Mutating a minibinder against an MmcQ/YjbR family protein

The target is an MmcQ/YjbR family DNA-binding protein from Alphaproteobacteria.

Target sequence: MSPKQFHDVVMSFPETEAGTSYGYPSYKSFGKFLTRLRTEDDSVVLGCVPLDEREMLCEADPETFHVTDHYRSYPYVLARLKRLDAKTLRGYLTRQWRHNAPKKWLKAWDEGQTPASAESKPTKAKPKTGSRKR

Starting binder sequence: GFREAVDLLLAALEAARGSQVSEEDYREIKRYIDELRREVAEIERDPSEAKSKALIINIFKVLLNLAEYLPVKAAERLRREVFRAMRAQ

A model of the two together, with the target as the first chain:
Amino acid sequence: MSPKQFHDVVMSFPETEAGTSYGYPSYKSFGKFLTRLRTEDDSVVLGCVPLDEREMLCEADPETFHVTDHYRSYPYVLARLKRLDAKTLRGYLTRQWRHNAPKKWLKAWDEGQTPASAESKPTKAKPKTGSRKR
Amino acid sequence: GFREAVDLLLAALEAARGSQVSEEDYREIKRYIDELRREVAEIERDPSEAKSKALIINIFKVLLNLAEYLPVKAAERLRREVFRAMRAQ
């Protein structure tokens, strides 16, 4: 995907702020790191990726997924932006975004009670079974 | 194996149908799972490392998509089960 498509997907997540890091796009949600582009290789930094899952991704699709020494001990994987699709990006961003969100806020979001949840959601979060009026 | 992993994805989708997943989203995700089932059958008939690697990525794509509809703990449990199934020989 393009840098503009990347920006648009990231900014679809509520409580997300755009900024820069080393002159490249960087983003926070709920005041916490969400993702960024790396200047070195135009890779997206994806968090909440367990080390065993990262190993499988990198083995299966090394043209897309990789890791450098800096990230080796942390639950992150790097994904080359040109190879990454929007569904995959959204899925990993959802993990990190939900990790960043305060628990009460996230509970209200999942129940459809926050103002941001009515119009601009990163996922198609529907009311859970207990929210049906019957 | 891959068959078990895809069966776990289907079971999770069916359990979420009508509550966490709309009929429109169900049809879309179900189509992806049916494609995964065809890919599994192809590999079972004619093993291929390249096809297996592509299937792993496609399984993760569907897992990520489906997990967006689930509570965090349920999504984590599904990921662990699918990952374990793919590693099982």
């Amino acid at each position: 995907m393009s840098p503009k498509q990347f920006h648009d997907v990231v900014m679809s997540f509520p409580e997300t702020e755009a900024g820069t890091s080393y002159g490249y796009p960087s983003y926070k949600s709920f005041g916490k790191f969400l993702t960024r582009l790396r200047t070195e290789d135009d890779s997206v930094v994806l968090g909440c990726v367990p080390l065993d899952e990262r190993e499988m991704l990198c083995e299966a699709d090394p043209e897309t997924f990789h890791v450098t020494d800096h990230y080796r001990s942390y639950p992150y994987v790097l994904a080359r932006l040109k190879r990454l699709d929007a569904k995959t990006l959204r899925g990993y961003l959802t993990r990190q975004w939900r990790h960043n969100a305060p628990k009460k806020w996230l509970k209200a979001w999942d129940e459809g009670q926050t103002p941001a949840s009515a119009e601009s959601k990163p996922t198609k979060a529907k009311p859970k079974t207990g929210s049906r009026k019957r | 194996g891959f068959r078990e992993a895809v069966d776990l994805l289907l079971a999770a989708l069916e359990a979420a149908r009508g509550s966490q997943v709309s009929e429109e989203d169900y049809r879309e995700i179900k189509r992806y799972i049916d494609e995964l089932r065809r890919e599994v059958a192809e590999i079972e008939r004619d093993p291929s490392e390249a096809k297996s690697k592509a299937l792993i990525i496609n399984i993760f794509k569907v897992l990520l998509n489906l997990a967006e509809y689930l509570p965090v703990k349920a999504a984590e449990r599904l990921r662990r089960e699918v990952f374990r199934a793919m590693r099982a020989q």

Every structure and every verdict on binding here comes from computation, not from experiment.

Trial 1. The binder's E28 forms a salt bridge with the target's K87. What does E28W do?

Prediction: The variant ranks lower than the starting design, which remains the running best. W28 finds no steady partner, and the binder shifts on the target. Tryptophan has no negative charge to offer the lysine, which may account for the loss.

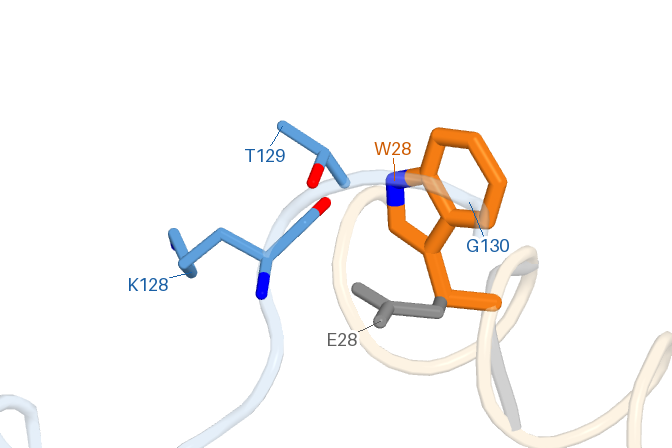
E28W near target K128, T129 and G130, with the old binder laid onto the new pose, the old side chain gray, the new one orange and target residues blue. Dashes in these pictures mark polar contacts in a single prediction; the description keeps to bonds found in a majority of the models.

Trial 2. On binder helix 3, L64 rests against target T88, G91 and Y92, and E68 against T94, while loop residue Q20 has no stable contact. How does Q20M/L64F/E68A fare?

Prediction: It ranks far lower than the running best. F64 keeps target G91 and Y92 but loses T88, A68 still meets T94, and M20 stays free. A rigid ring may fit this helix surface less well than leucine, though the mutations cannot be judged separately.

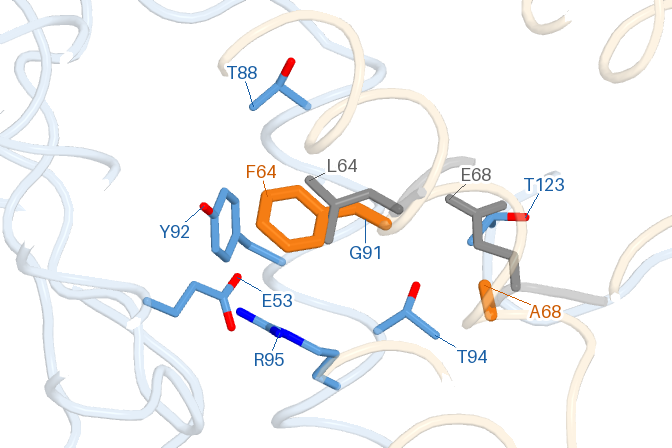
L64F and E68A with target T88, G91, Y92 and T94.

Trial 3. What if L64Y alone replaces the binder leucine that lies against target T88, G91 and Y92?

Prediction: This design ranks much lower. Y64 hydrogen-bonds to target E53 and R95 and touches G91, Y92 and R95, but no longer T88. The salt bridge from binder K61 to target D85 also disappears. The new hydrogen bonds apparently cannot make up for the fit of the smaller leucine.

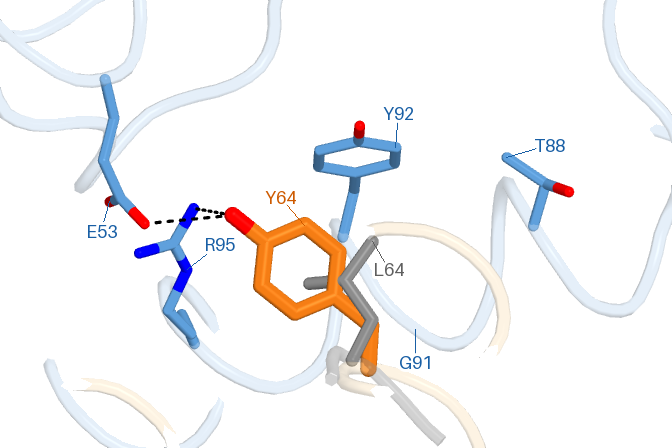
L64Y among target E53, T88, G91, Y92 and R95.

Trial 4. R79, on binder helix 4, touches target P50 and forms a salt bridge with E53, close to the like charge of R95. What follows from R79Y?

Prediction: A far lower rank. Y79 lies against target R95 and hydrogen-bonds to it, leaving P50 and E53, while binder K53 gains contact with target E59. Arginine's long, flexible, charged side chain probably suits this spot better than a ring, despite the positive neighbor.

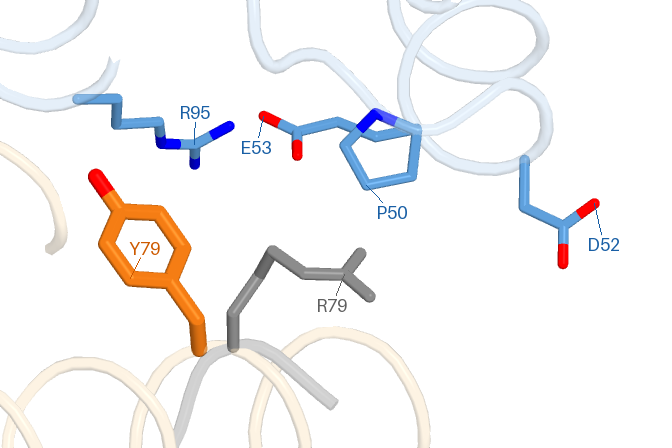
R79Y beside target P50, D52, E53 and R95.

Trial 5. Binder K53 contacts target A60, binder I57 covers A60, D61 and F65, and binder Y69 grazes K124 and K128. Where does K53S/I57L/Y69Q rank?

Prediction: Far lower than the running best. S53 hydrogen-bonds to the backbone of target A60, L57 retains only D61, and Q69 has no lasting contact. Thinner packing around target A60 and F65 is a plausible cause, but no single mutation can be blamed.

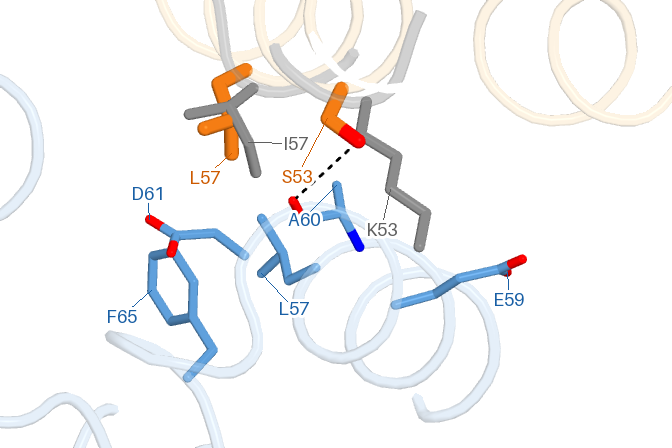
I57L and K53S with target L57, E59, A60, D61 and F65.

Trial 6. Binder G18 sits in a loop without a target partner, K53 meets target A60, and R79 engages target P50 and E53 near R95. What happens with G18W/K53W/R79M?

Prediction: The combination ranks much lower. The binder cannot be placed reliably on the target, so there are no new contacts to explain the result. Changing interface residues on helices 3 and 4 together may remove too much support.

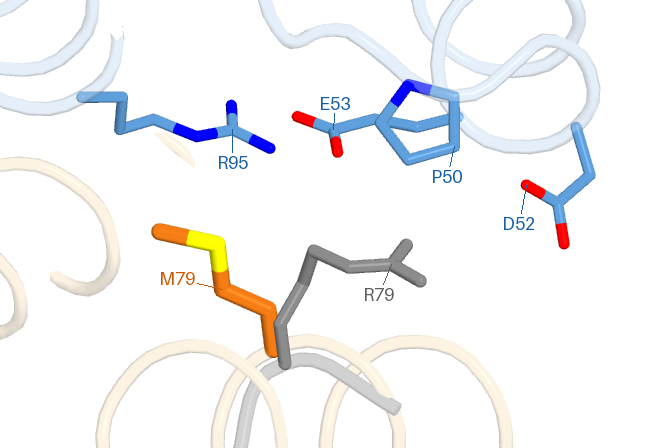
R79M with target P50, D52, E53 and R95.

Trial 7. Binder E28 pairs with target K87, L64 sits against target T88, G91 and Y92, and Y69 brushes target K124 and K128. How does E28K/L64Q/Y69K compare?

Prediction: It ranks far lower, and no dependable bound arrangement emerges. The new lysines could be repelled by the target's lysines, and glutamine makes a hydrophobic contact polar, but these are inferences from chemistry alone.

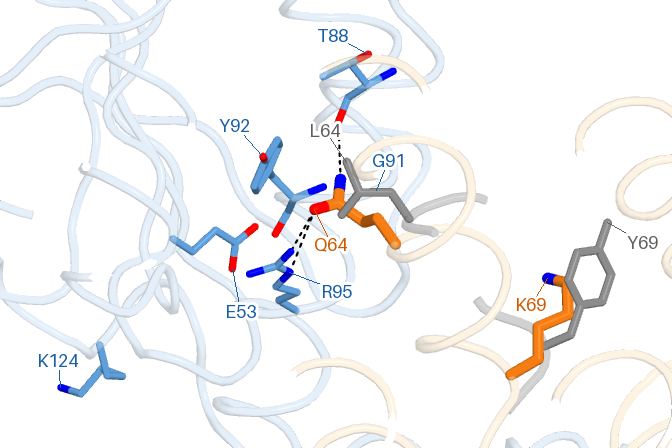
L64Q and Y69K with target T88, G91, Y92, R95 and K124.

Trial 8. Binder D25 and L70 make no consistent target contact, and V72 only skims target R98. What is the effect of D25W/L70Y/V72Y?

Prediction: The design ranks lower. None of the new aromatic side chains settles against the target, and the binder changes position. Their bulk may disturb the binder's own packing; the contacts give no direct explanation.

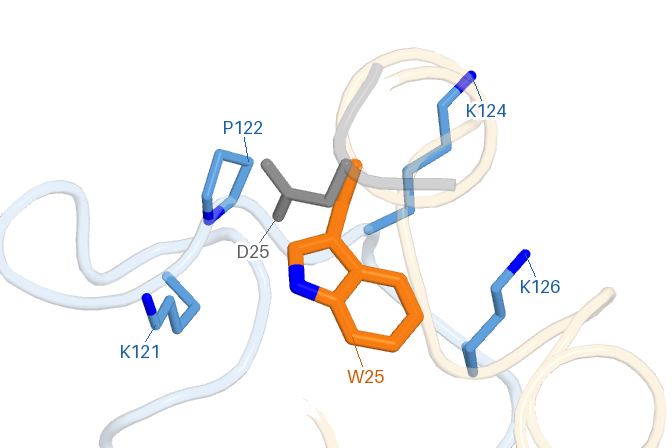
D25W near target K121, P122, K124 and K126.

Trial 9. Binder I57 lies over target A60, D61 and F65. What comes of I57M?

Prediction: The rank is essentially unchanged, and the running best keeps its isoleucine. M57 holds the same partners and adds target L57 as the binder shifts. Flexible, hydrophobic methionine seems able to cover this patch without offering a clear advantage.

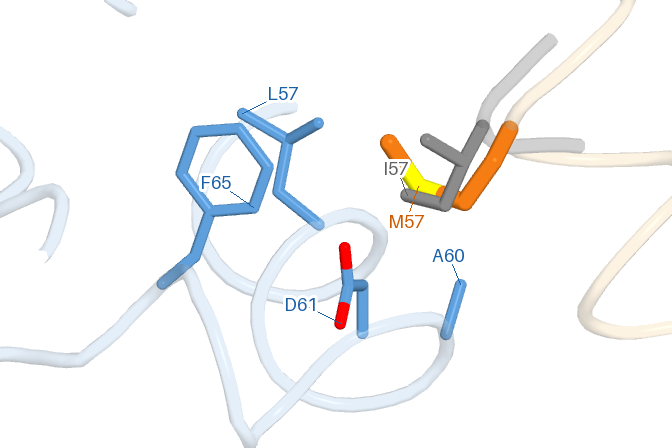
I57M against target L57, A60, D61 and F65.

Trial 10. Binder R79 reaches target P50 and E53, with R95 close by. How does the design respond to R79I?

Prediction: It ranks far lower. I79 touches only target R95, and the binder moves. Binder N65 now meets target K87, V72 meets target L106, and R87 forms a salt bridge with target D52, while L64 loses target T88. As with tyrosine, the likely problem is that isoleucine cannot reproduce arginine's reach and charged tip.

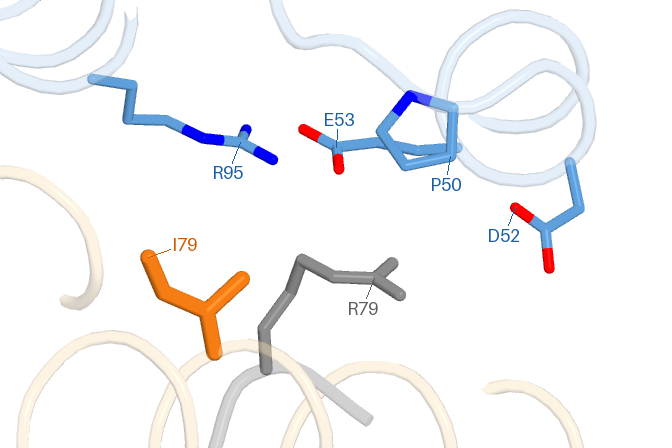
R79I beside target P50, D52, E53 and R95.

Trial 11. Binder E68 leans on target T94. What does E68D, with the same charge on a side chain one carbon shorter, do?

Prediction: The variant ranks much lower. D68 loses target T94 and only brushes K126. Keeping the charge is evidently not enough, and the contact with T94 may be what matters. Aspartate is also less favorable in a helix than glutamate.

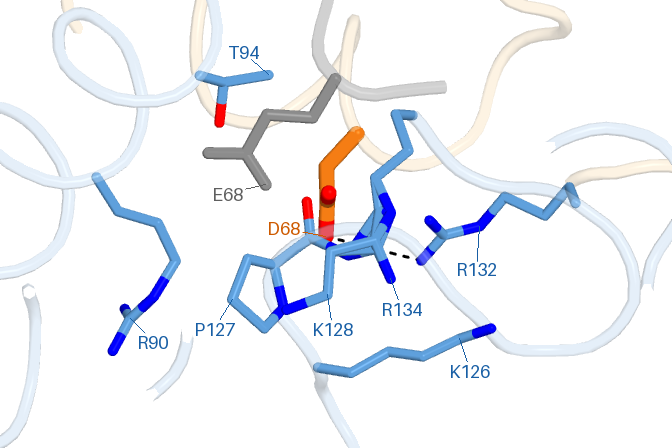
E68D with target R90, T94, K126 and K128.

Trial 12. Binder F2 has no regular target partner, L64 contacts target T88, G91 and Y92, and V72 grazes target R98. Where does F2L/L64Q/V72S land?

Prediction: Lower than the running best. Q64 keeps target G91 and Y92 and hydrogen-bonds to R95, S72 hydrogen-bonds to target R98, and L2 stays free. Binder N65 gains target K87, but R79 loses its salt bridge to target E53. Added hydrogen bonds again seem a poor exchange for leucine's packing, although L64Q is not isolated here.

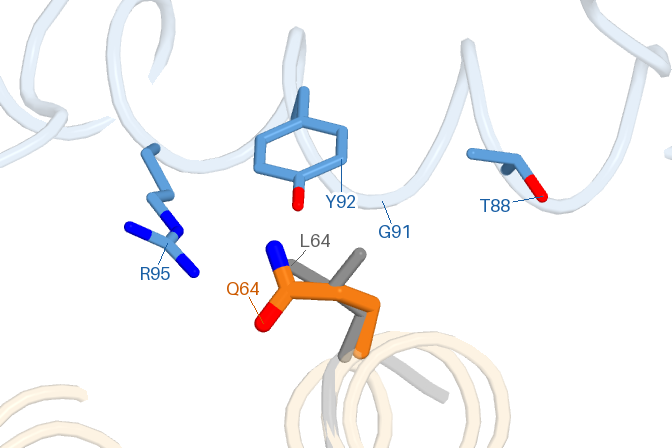
L64Q among target T88, G91, Y92 and R95.

Trial 13. The binder's loop residue G18 makes no sustained contact with the target. What happens with G18A?

Prediction: The two designs rank about level, and the mutation is not carried forward. A18 does not engage the target either, so its added methyl group probably has little bearing on the interface.

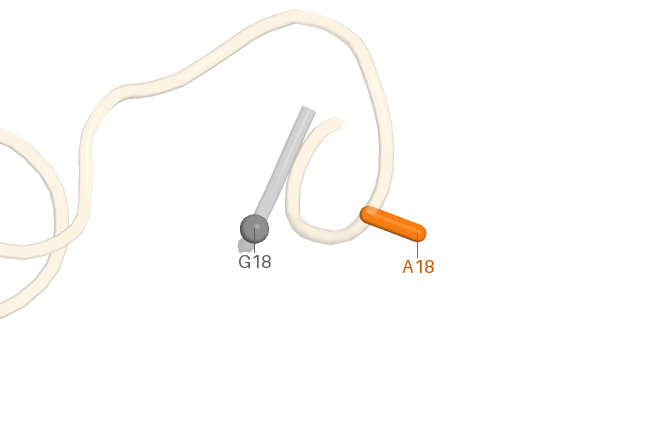
G18A, with no target residue near enough to be drawn.

Trial 14. Binder K53 touches target A60, while on helix 4, F83 covers target D52, E53 and M56, and R87 rests on M56. How does K53S/F83D/R87P fare?

Prediction: It ranks far lower, with no trustworthy placement on the target. Aspartate would face the target's acidic D52 and E53, and proline could disrupt the end of the helix. Either might contribute, as might the shorter side chain at binder position 53.

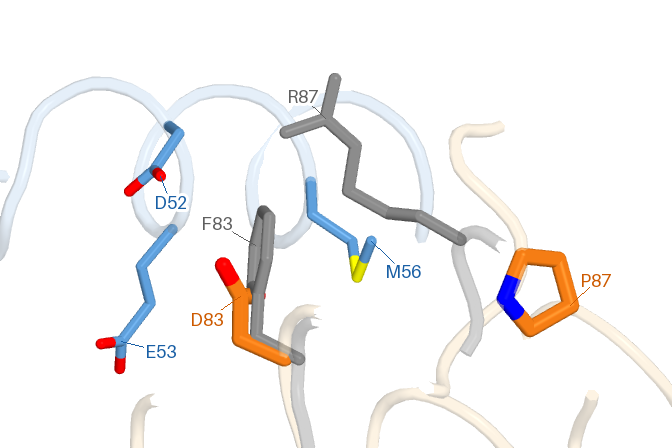
F83D and R87P near target D52, E53 and M56, with the variant laid onto the earlier design's pose.

Trial 15. What if F83P alone replaces the binder ring that covers target D52, E53 and M56?

Prediction: This variant ranks higher and becomes the running best. P83 makes only glancing contact with target D52 and M56. Binder I57 gains target L57, and binder R79 settles against target R95 while losing its salt bridge to E53, so that bridge appears dispensable. Proline usually strains a helix, but here a smaller residue or a local bend may let neighboring side chains seat better.

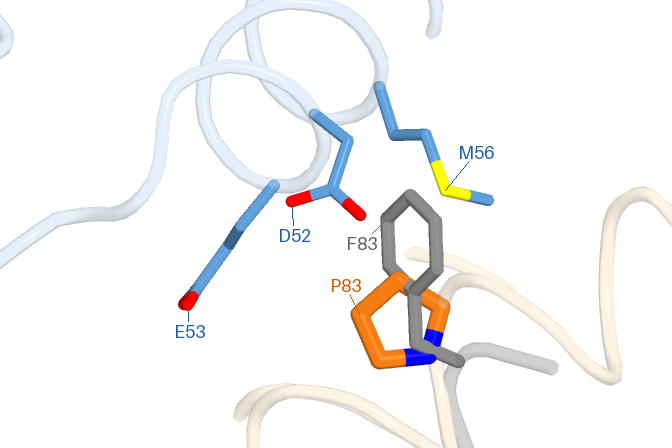
F83P beside target D52, E53 and M56.

Trial 16. In the design carrying F83P, binder K53 meets target A60, F60 spans target E53, M56 and L57, and L64 lies on target T88, G91 and Y92. What does K53R/F60I/L64Q do?

Prediction: The result ranks much lower than the running best. R53 keeps target A60, but I60 holds only target L57, and Q64 trades its packing for hydrogen bonds to target R95 and the G91 backbone. The binder shifts, bringing P83 against target D52 and E53 and R84 into a salt bridge with D52. Meanwhile binder I57 loses target L57, and K61 its bridge to target D85. Reduced hydrophobic packing along helix 3 is the likely cost.

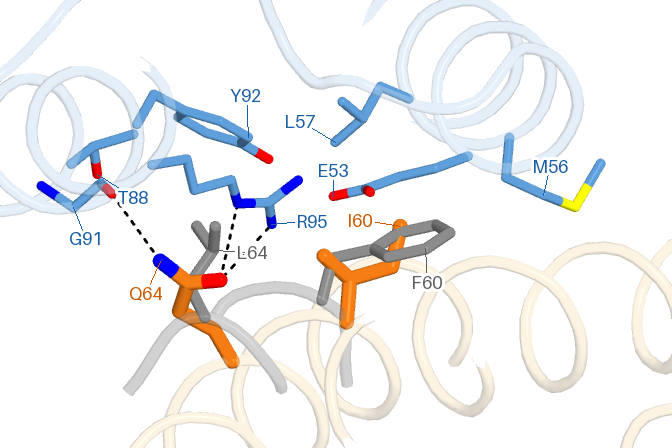
L64Q and F60I with target E53, M56, L57, G91, Y92 and R95.

Trial 17. Binder K53 contacts target A60, F60 contacts target E53, M56 and L57, and R79 now lies along the similarly charged target R95. How does K53L/F60Y/R79Q compare?

Prediction: Its rank is far lower, and its position on the target is too uncertain to read contacts from. A hydroxyl added to the ring at position 60 may be hard to accommodate, but either of the other mutations could be responsible.

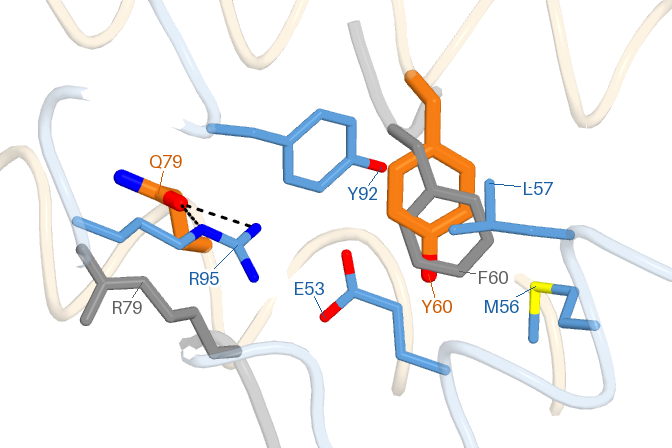
F60Y and R79Q with target E53, M56, L57, Y92 and R95.

Trial 18. In the running best, binder Y32 only grazes target K87, and R37 and A67 have no steady target partners. What follows from Y32K/R37Y/A67G?

Prediction: The design ranks higher, and all three mutations join F83P in the running best. K32 sits near the like charge of target K87, and neither Y37 nor G67 engages the target, so their own contacts do not explain the gain. The binder shifts: L64 gains target R95, V72 gains target R98 and R79 regains target P50, while I57 loses target L57 and K61 its bridge to target D85. The benefit may come from this reseating, though it cannot be assigned to any one mutation.

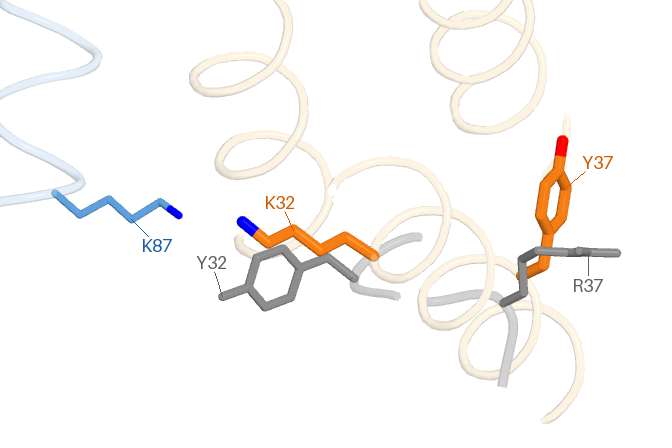
Y32K and R37Y with target K87.

The best design overall carries Y32K/R37Y/A67G/F83P. It ranks far higher than the start, and its interface is predicted with confidence.

Final binder sequence: GFREAVDLLLAALEAARGSQVSEEDYREIKRKIDELYREVAEIERDPSEAKSKALIINIFKVLLNLGEYLPVKAAERLRREVPRAMRAQ

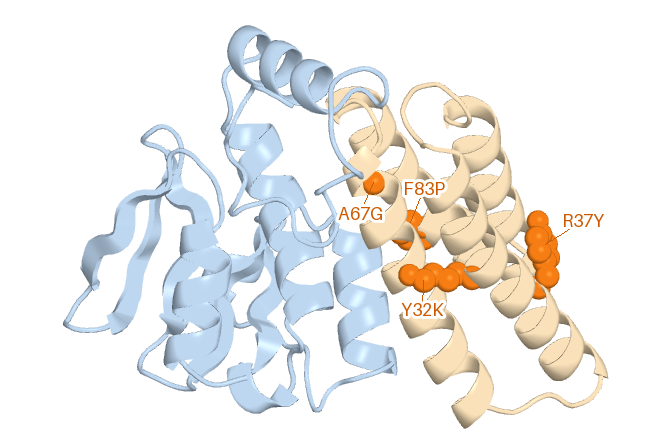
The whole final complex, with the target pale blue, the binder pale orange and the side chains that differ from the start as orange spheres.

What does this target want from a binder? The predictions favor a hydrophobic stripe along binder helix 3: I56 on target M56 and A60, I57 on target A60 and D61, F60 on target E53, M56 and L57, and L64 on target T88, G91, Y92 and R95. Position 57 also accepts methionine. Leucine is preferred at 64 and phenylalanine at 60, although the evidence at 60 comes only from combined mutations. Long side chains flank the stripe, with binder K53 on target A60 and E68 on target T94.

On helix 4, the predictions favor arginine at 79, which in the final model lies against target P50 and R95 and hydrogen-bonds to the backbone of C48. They prefer proline to phenylalanine at 83, beside target D52 and E53. Binder V72 rests on target R98, binder M86 and R87 cover target M56, and R87 also forms a salt bridge with target E55.

The predictions argue against aromatic rings or glutamine at binder position 64, tyrosine or isoleucine at 79, aspartate at 68 and tryptophan in place of E28. Extra hydrogen bonds do not appear to repay lost packing. Both gains leave the stripe's residues and R79 in place and seem to work by adjusting how they sit on the target.